The target is small ribosomal subunit protein bS6 from Eubacteriales, with this sequence: MAKMVNYESIFVVNPQLEDEKIKEIIEKMKSLVESNAQLEKIEEWGKKKLAYEIAKQKEGYYVLMQFTAEPNFPAELERVYKITEGVIRYLIVKRDEKE

The starting binder is a 121-residue nanobody: ELQLVESGGGLVQAGGSLTVSCAASGSISRFLTMGWSRQAPGKERELVAEILSNGDTDYADTVKGRFTISRDNAKNTLYLQMNSLKPEDTAMYYCAALRLSGGNPELPPYWGQGTQVTVSG

Co-folded model of the target and the binder:
């Protein structure tokens, strides 16, 4: 029996890319999760400028995914994020009530 | 609630080294980014260094090659190693962290109280 864990990932796409390219990247990540996990939610938060007092302006196209997967999948998702031109920031975390 | 507490500031001679630390009351492995900013009297706050959840780092041009940001997830601590210090590095150094989630997409960054670094000479 495979152990399944609830995850959440936020990834950020370069907002200067053409809208069509941004959607292409989002579909790539959506398809990757659908093929390897149970995608429960995908939300496009859209172009945002984070209100960072600590850092440079963090403009980006923000996308949230929530999914259930075996524990080995997040490493593959991270690998794909790292090699996908246009993905400028990301995180993947276990989803629980403590956070 | 997440709290960030800086320590390790102090007086140091030009050319010297100093490490400042930022202790978090909770897990730091879940931040989109953590970083150090600094503010000298009469100047705007400036980003010094940032580290993303994947370990990627970025530095202000004014400190590149001299400062190193790092973290220890087991200790929930962020570090800034400062070498070859100059009087111009004198400032209050602030730790900050950003945590986004589906439940709180507009959550502002967490900030520490700051630790003073003074470089004489």
């Amino acid at each position: 029996m495979a152990k399944m864990v609830n995850y959440e990932s936020i990834f950020v796409v370069n907002p200067q890319l053409e809208d069509e390219k941004i959607k292409e990247i989002i579909e790539k990540m959506k398809s990757l999760v659908e093929s390897n996990a149970q995608l429960e939610k995908i939300e496009e938060w859209g172009k945002k400028k984070l209100a960072y007092e600590i850092a440079k302006q963090k403009e980006g196209y923000y996308v949230l995914m929530q999914f259930t997967a075996e524990p080995n999948f997040p490493a593959e998702l991270e690998r794909v994020y790292k090699i996908t031109e246009g993905v400028i920031r990301y995180l993947i975390v276990k989803r629980d009530e403590k956070e | 609630e997440l709290q960030l507490v800086e320590s390790g500031g102090g007086l140091v001679q030009a050319g010297g080294s100093l490490t400042v630390s930022c202790a978090a009351s909770g897990s730091i492995s879940r931040f989109l980014t953590m970083g150090w900013s600094r503010q000298a009297p009469g100047k705007e706050r400036e980003l010094v260094a940032e580290i993303l959840s994947n370990g990627d780092t970025d530095y202000a041009d004014t400190v590149k090659g001299r400062f190193t940001i790092s973290r220890d997830n087991a200790k929930n601590t962020l570090y800034l190693q400062m070498n070859s210090l100059k009087p111009e590095d004198t400032a209050m150094y602030y730790c900050a962290a950003l945590r986004l989630s589906g439940g709180n997409p507009e959550l502002p960054p967490y900030w520490g109280q700051g630790t003073q670094v003074t470089v004489s000479g």

The site spreads across the target's β-sheet and its edges. It offers hydrophobic side chains such as Trp45, Leu50, Ile54, Tyr90 and Leu91, with the charges of Glu8, Glu43, Lys56 and Arg89 among them. Numbering runs sequentially along each chain and follows no antibody scheme. Every structure and binding outcome here is a computational prediction, not a measurement.

Binder Pro109, in CDR3, rests against target Tyr52. Would P109D strengthen the binder's grip? Yes, it is predicted to strengthen binding, and the mutation is kept. Asp109 lies against target Ile54 and the whole binder shifts, bringing its Leu47 to target Glu53 and moving its Leu100 from target Tyr62 to Ile10. The aspartate forms no salt bridge, so the benefit may come from letting the loop settle without a rigid proline.

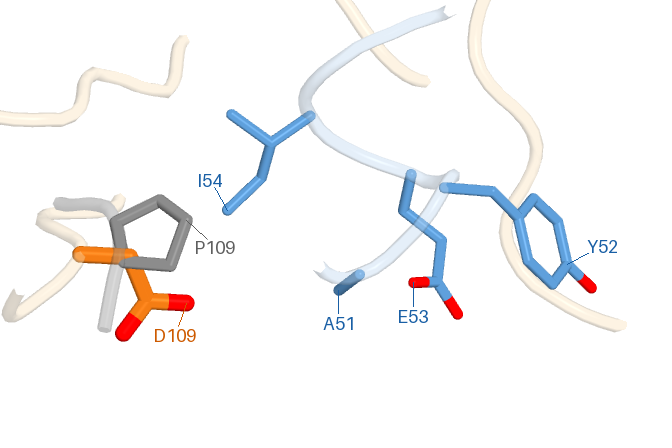
P109D near target Tyr52, Glu53 and Ile54, with the old side chain in gray, the new one in orange and target residues in blue. Each close-up shows one of several predicted models, with close polar atoms joined by dashes; a bond that most other predictions lack is treated as absent in the text.

In CDR1, binder Thr33 only grazes target Ile54 and Arg89. Does the T33D candidate bind more tightly than the best design so far? No, predicted binding is weaker, so threonine stays. Asp33 forms a salt bridge with target Arg89, and binder Glu50 gains one with target Lys58. However, the binder's Ser37 and Leu47 lose their hold on target Glu53, and Leu47 also leaves target Lys56. The new charge pairs apparently fail to repay those framework losses.

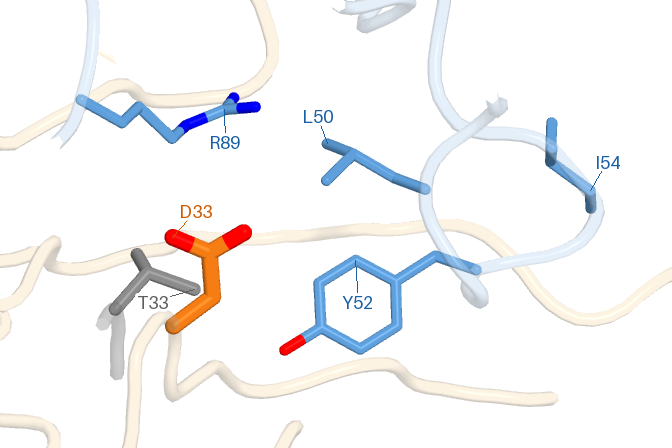
T33D beside target Ile54 and Arg89.

Back in CDR3, binder Gly103 brushes target Glu8, Trp45 and Leu64, while binder Pro105 sits on target Trp45 and hydrogen-bonds through its backbone to Lys48. Does the nanobody bind better with G103R+P105R? Yes, it is predicted to, and both mutations carry forward. Arg103 finds no lasting partner. Arg105 keeps the Trp45 contact and adds a salt bridge to target Glu43, despite the target's nearby Lys41, and binder Leu100 reaches target Leu64. The salt bridge is a plausible source of the gain, though neither mutation is tested alone.

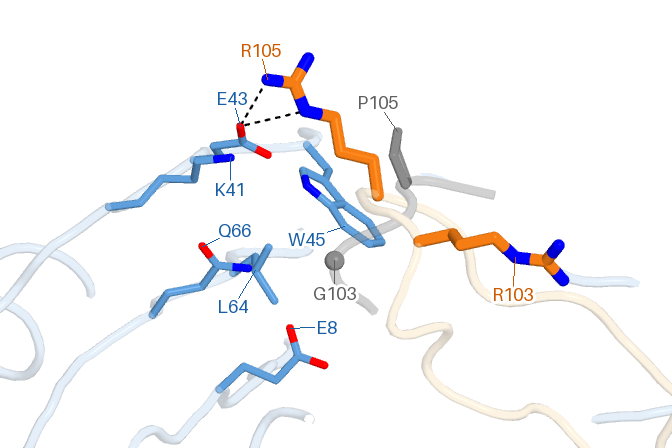
G103R+P105R with target Glu8, Lys41, Glu43 and Trp45.

Binder Arg30, in CDR1, pairs with target Glu8, leans on Val93 and hydrogen-bonds to the backbone of Lys94. True or false: R30L changes binding very little? False; predicted binding deteriorates, and the candidate is dropped. Leucine preserves only the Val93 contact, which suggests that arginine's charged tip matters along with its hydrocarbon stem.

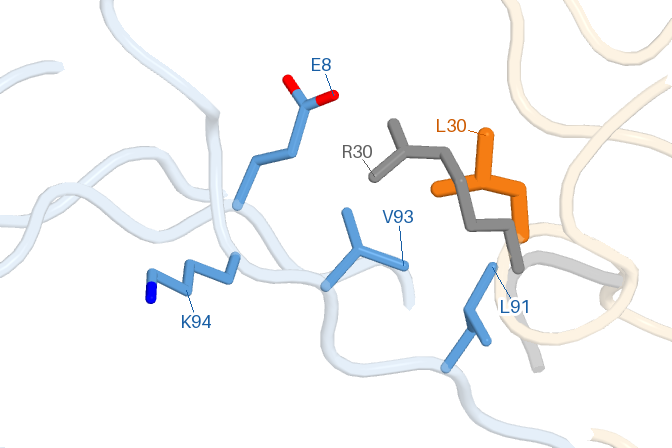
R30L near target Glu8, Val93 and Lys94.

Binder Leu52, in CDR2, lies against target Arg89, and binder Arg105 engages target Glu43 and Trp45. Would L52Y+R105P bind less well than the best design so far? Yes, far less well in the prediction, so neither is kept. Tyr52 adds a hydrogen bond to Arg89, but Pro105 gives up the Glu43 salt bridge. The binder also shifts, losing hydrogen bonds to the target backbone at Glu53 and Lys56. The missing charge pair probably contributes, although the bulkier tyrosine may share the blame.

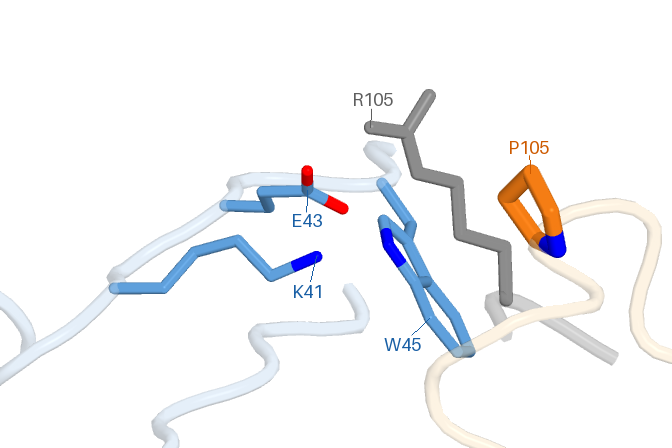
R105P beside target Lys41, Glu43 and Trp45.

Binder Leu100, in CDR3, nestles among target Glu8, Leu64 and Leu91. Does L100R lose or gain affinity? It loses predicted affinity, and leucine stays. Arg100 forms a salt bridge with Glu8 and touches target Ile10 and Trp45, but leaves both target leucines. Binder Arg45 and Arg105 also lose packing against target Glu53 and Glu43, respectively. Hydrophobic fit seems to be worth more here than another charge pair.

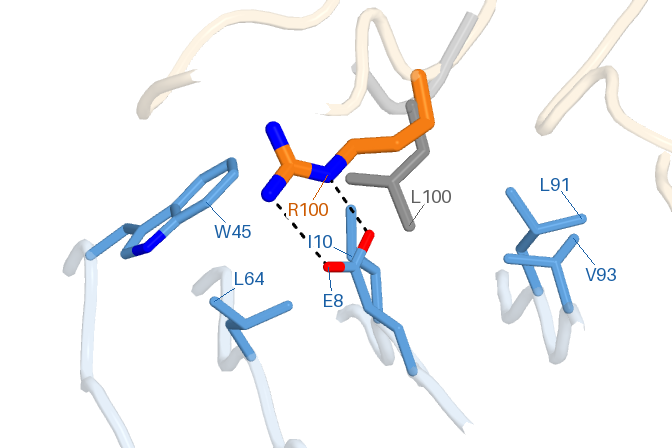
L100R among target Glu8, Ile10, Trp45, Leu64 and Leu91.

Binder Leu32 in CDR1 covers target Arg89 and Tyr90, and binder Asn54 in CDR2 also meets Tyr90. Would L32V+N54I tighten the grip? No, the predicted grip is far weaker, and the pair is discarded. The binder can no longer be placed reliably on the target, so there are no new contacts to explain the loss. Both replacements branch close to the backbone, which might suit these loops poorly.

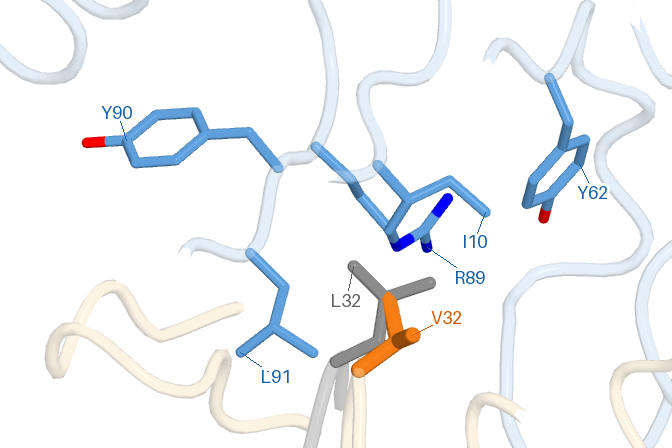
L32V with target Arg89, Tyr90 and Leu91.

In CDR2, binder Ser53 hydrogen-bonds to the backbone of target Tyr90. Does the S53W candidate bind more tightly than the best design so far? No, computed binding is much weaker, and it is set aside. Trp53 retains a hydrogen bond to that backbone and spreads over target Tyr90, Leu91 and Ile92. Meanwhile, binder Arg30 and Glu50 lose their hydrogen bonds to the backbones of target Lys94 and Lys56. The large ring probably gains its local contacts by unseating other parts of the interface.

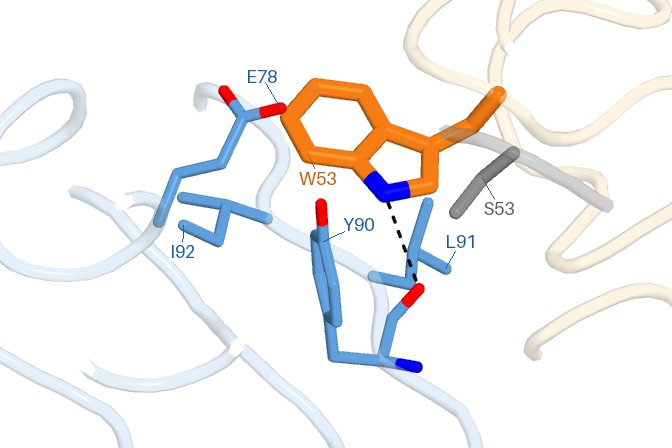
S53W beside target Tyr90, Leu91 and Ile92.

Binder Leu100 contacts target Glu8, Leu64 and Leu91, while binder Arg105 spans target Glu43 and Trp45. Is binding better with L100V+R105W? No, it is predicted to be far worse, and both mutations are rejected. No dependable bound arrangement emerges. Shortening the leucine and removing the charge that pairs with Glu43 could each hurt, but their effects cannot be separated.

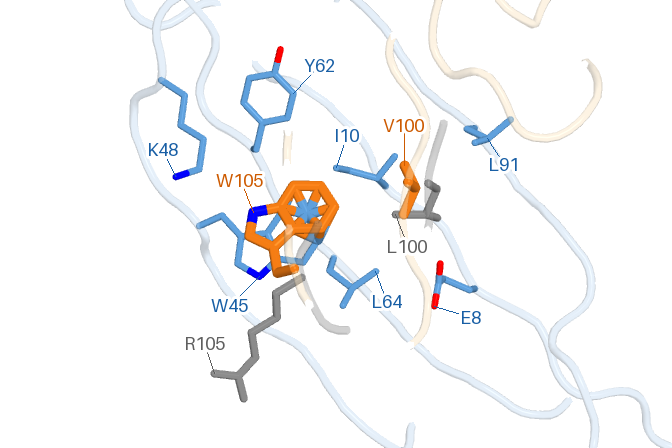
L100V+R105W with target Glu8, Trp45, Leu64 and Leu91.

Binder Leu32 rests on target Arg89 and Tyr90, and binder Ser53 bonds to the Tyr90 backbone. True or false: L32F+S53A leaves binding about where it is? False; modelled binding declines, and the pair is not kept. Phe32 reaches further, adding target Ile10, Val12 and Leu91, while Ala53 gives up the hydrogen bond. Binder Arg30 and Ser37 lose their bonds to the target backbone too. The larger ring may disturb how the binder sits, though this pair alone cannot show that.

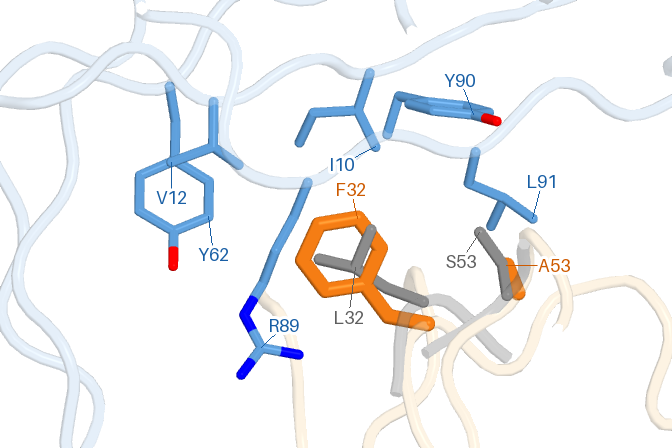
L32F+S53A near target Ile10, Val12, Arg89, Tyr90 and Leu91.

In CDR1, binder Ser29 skims target Leu91 and Val93, and its neighbor Arg30 holds target Glu8, Val93 and Lys94. Would S29V+R30M bind less well? Yes, predicted binding falls sharply, so the existing residues stay. Both new side chains make only glancing contact with Leu91, and framework contacts with target Glu53 and Lys56 are lost. As with R30L, removing arginine's polar interactions is a likely cause.

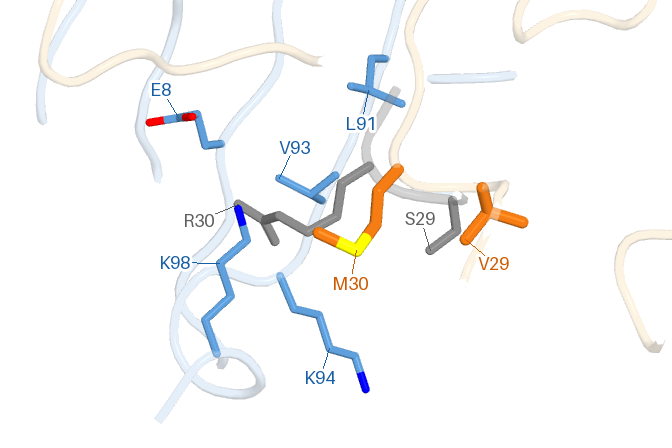
S29V+R30M with target Glu8, Leu91, Val93 and Lys94.

Binder Phe31 in CDR1 hardly reaches target Leu91, whereas binder Leu98 in CDR3 sits against target Leu50 and Ile54. Does F31S+L98Y gain affinity or lose it? It loses a great deal of predicted affinity and is dropped. The modelled complex is too uncertain to reveal why. Tyrosine may crowd the hydrophobic patch, or the phenylalanine may be needed to shape its own loop.

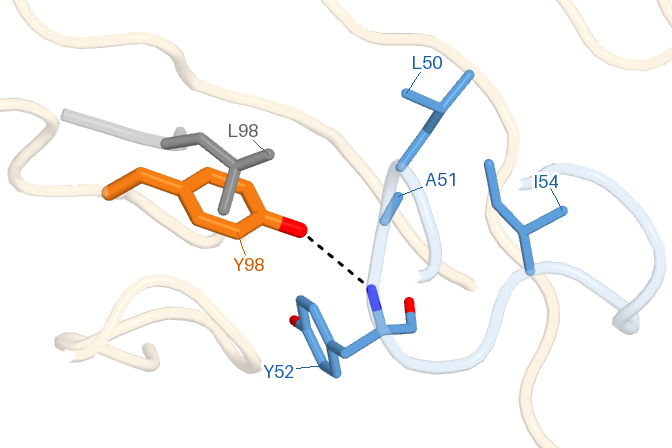
L98Y near target Leu50, Tyr52 and Ile54.

Binder Leu100 lies by target Glu8, Leu64 and Leu91, and binder Asp109 touches target Ile54. Would L100E+D109W strengthen the hold? No, the computed hold is far weaker, and neither mutation survives. Glu100 contacts target Ile10 and Trp45 but puts a negative charge close to Glu8. Trp109 moves to target Ala51 and Tyr52, and framework contacts with target Glu53 are lost. Charge repulsion and added bulk are both plausible causes.

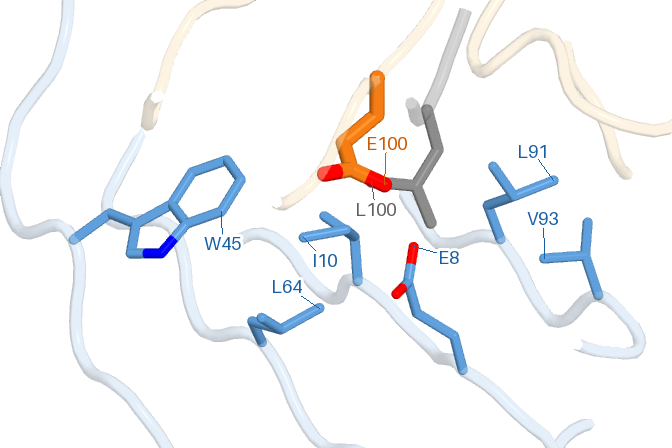
L100E beside target Glu8, Ile10 and Trp45.

Binder Leu98 fits against target Leu50 and Ile54. Does L98W, on its own, bind more tightly than the best design so far? No, binding is predicted to be much weaker, so leucine remains. There is no trustworthy placement of the binder to inspect. Together with the candidate containing L98Y, this suggests that the patch has little room for an aromatic ring.

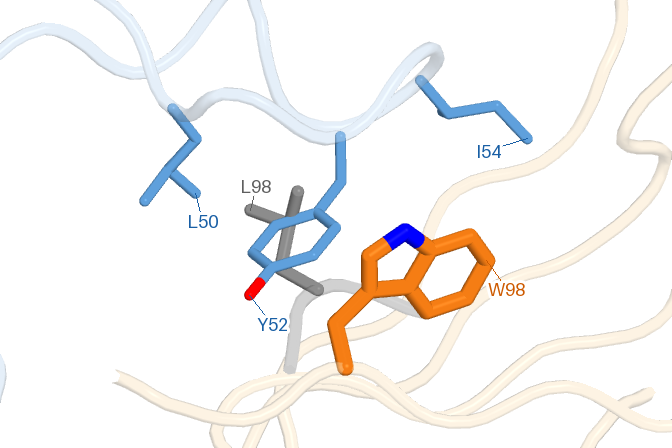
L98W with target Leu50, Tyr52 and Ile54.

Binder Arg30 links to target Glu8, Val93 and Lys94, while binder Asn54 leans on target Tyr90. Does the nanobody bind better with R30I+N54M? No, far worse by prediction, and the candidate is discarded. Ile30 keeps only Val93, and Met54 lies along target Arg89 and Tyr90. Hydrogen bonds to the target backbone at Glu53 and Lys56 also disappear. The result fits a need for arginine at position 30, though methionine may add to the damage.

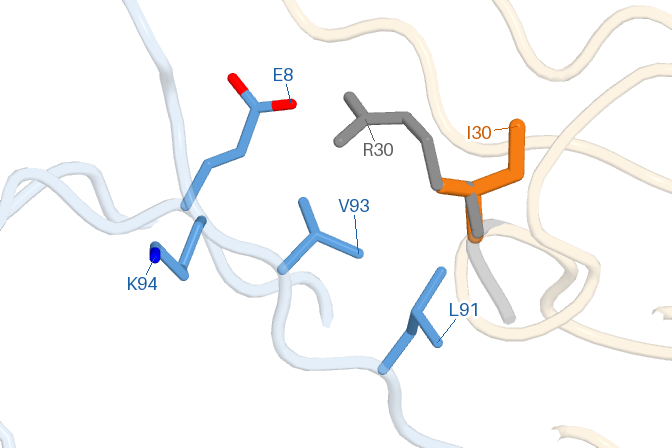
R30I near target Glu8, Val93 and Lys94.

In CDR2, binder Asn54 touches target Tyr90, and the backbone of binder Tyr59 hydrogen-bonds to target Lys56. True or false: N54E+Y59F makes little difference? False; predicted binding deteriorates badly, and both are rejected. The binder's position is too uncertain for contacts to explain this. Glu54 might be repelled by nearby target Glu78, but the lost tyrosine hydroxyl could also matter.

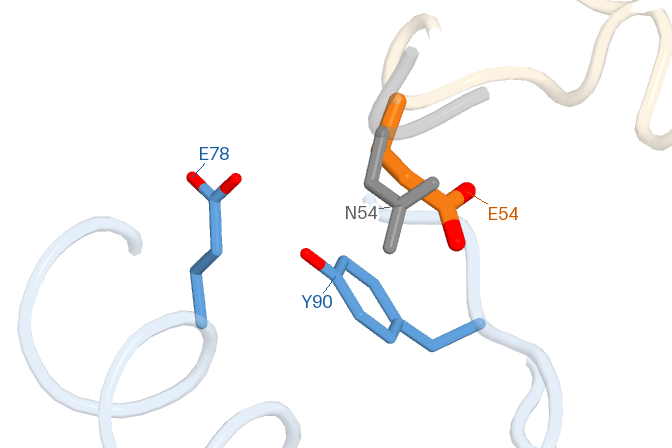
N54E beside target Glu78 and Tyr90.

Binder Asn54 still rests on target Tyr90, while binder Ser101 in CDR3 has no consistent target contact. Would N54G+S101N bind less well than the best design so far? No, it is predicted to bind better, and both mutations carry forward. Gly54 only brushes target Glu78, Lys82 and Tyr90, and Asn101 finds no steady partner, so the contacts don't explain the gain. Glycine may relax the CDR2 turn, which would fit the losses seen with isoleucine, methionine and glutamate there. Each of those changes, like this one, comes with a second mutation.

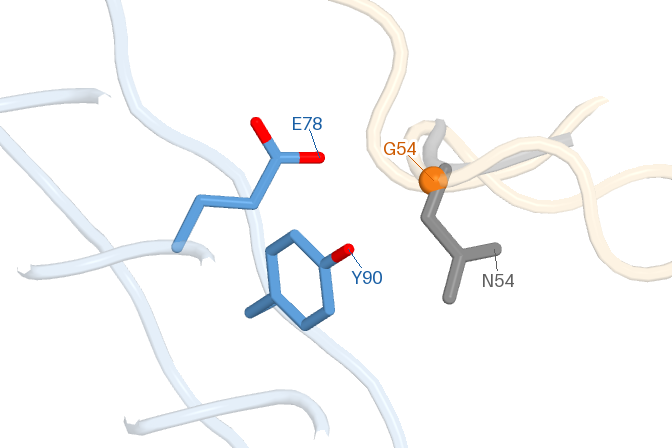
N54G beside target Glu78 and Tyr90.

Binder Ser53 now touches target Leu91 as well as bonding to the Tyr90 backbone, and binder Gly102 in CDR3 grazes target Glu8 and Gln66. Does S53A+G102S lose or gain affinity? It gains predicted affinity, and the pair is kept. Ala53 loses the hydrogen bond but stays against Leu91. Ser102 hydrogen-bonds to Glu8 and meets target Leu64, which binder Leu100 releases. The new serine contacts may drive the gain. S53A appears in both a losing and a winning pair, so its own effect is unresolved.

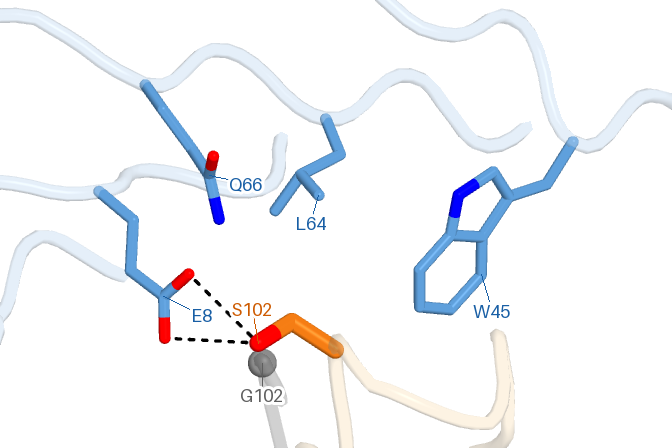
G102S among target Glu8, Trp45, Leu64 and Gln66.

That candidate is the best design overall. It carries S53A+N54G+S101N+G102S+G103R+P105R+P109D, has a confidently modelled interface, and is predicted to bind far better than the starting nanobody.

Its sequence is: ELQLVESGGGLVQAGGSLTVSCAASGSISRFLTMGWSRQAPGKERELVAEILAGGDTDYADTVKGRFTISRDNAKNTLYLQMNSLKPEDTAMYYCAALRLNSRNRELPDYWGQGTQVTVSG

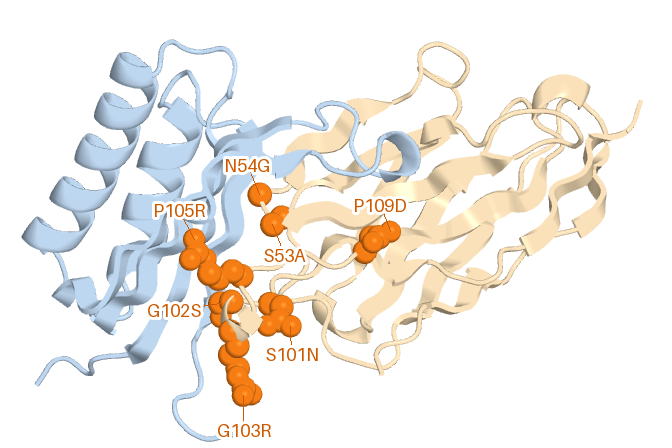
The whole final complex, with the target in pale blue, the binder in pale orange and the side chains that differ from the start as orange spheres.

So what does bS6 want from a binder? The predictions favor positive or hydrogen-bonding partners for its acidic residues. Binder Arg30 pairs with target Glu8, and every candidate that replaces it does worse. Binder Ser102 also bonds to Glu8, while binder Arg105 pairs with target Glu43 and lies on Trp45. In the final complex, binder Arg103 reaches target Glu99 as well. The target's basic Arg89 and Lys56 are met by binder Glu50 and Asp58, though neither position is tested by mutation.

Between those charges, the predictions favor medium-sized aliphatic side chains: binder Leu32 on target Arg89 and Tyr90, binder Leu98 on target Leu50 and Ile54, and binder Leu100 on target Ile10, Trp45 and Leu91. Small residues appear to suit binder positions 53 and 54, and aspartate is favored over proline at 109.

The changes to avoid are large rings at binder positions 53 and 98, a charge at 100, and hydrophobic substitutes at 30. It is also worth protecting the framework's hold on target Glu53 through Lys56, because several candidates that add a local contact while loosening that edge are predicted to bind less well.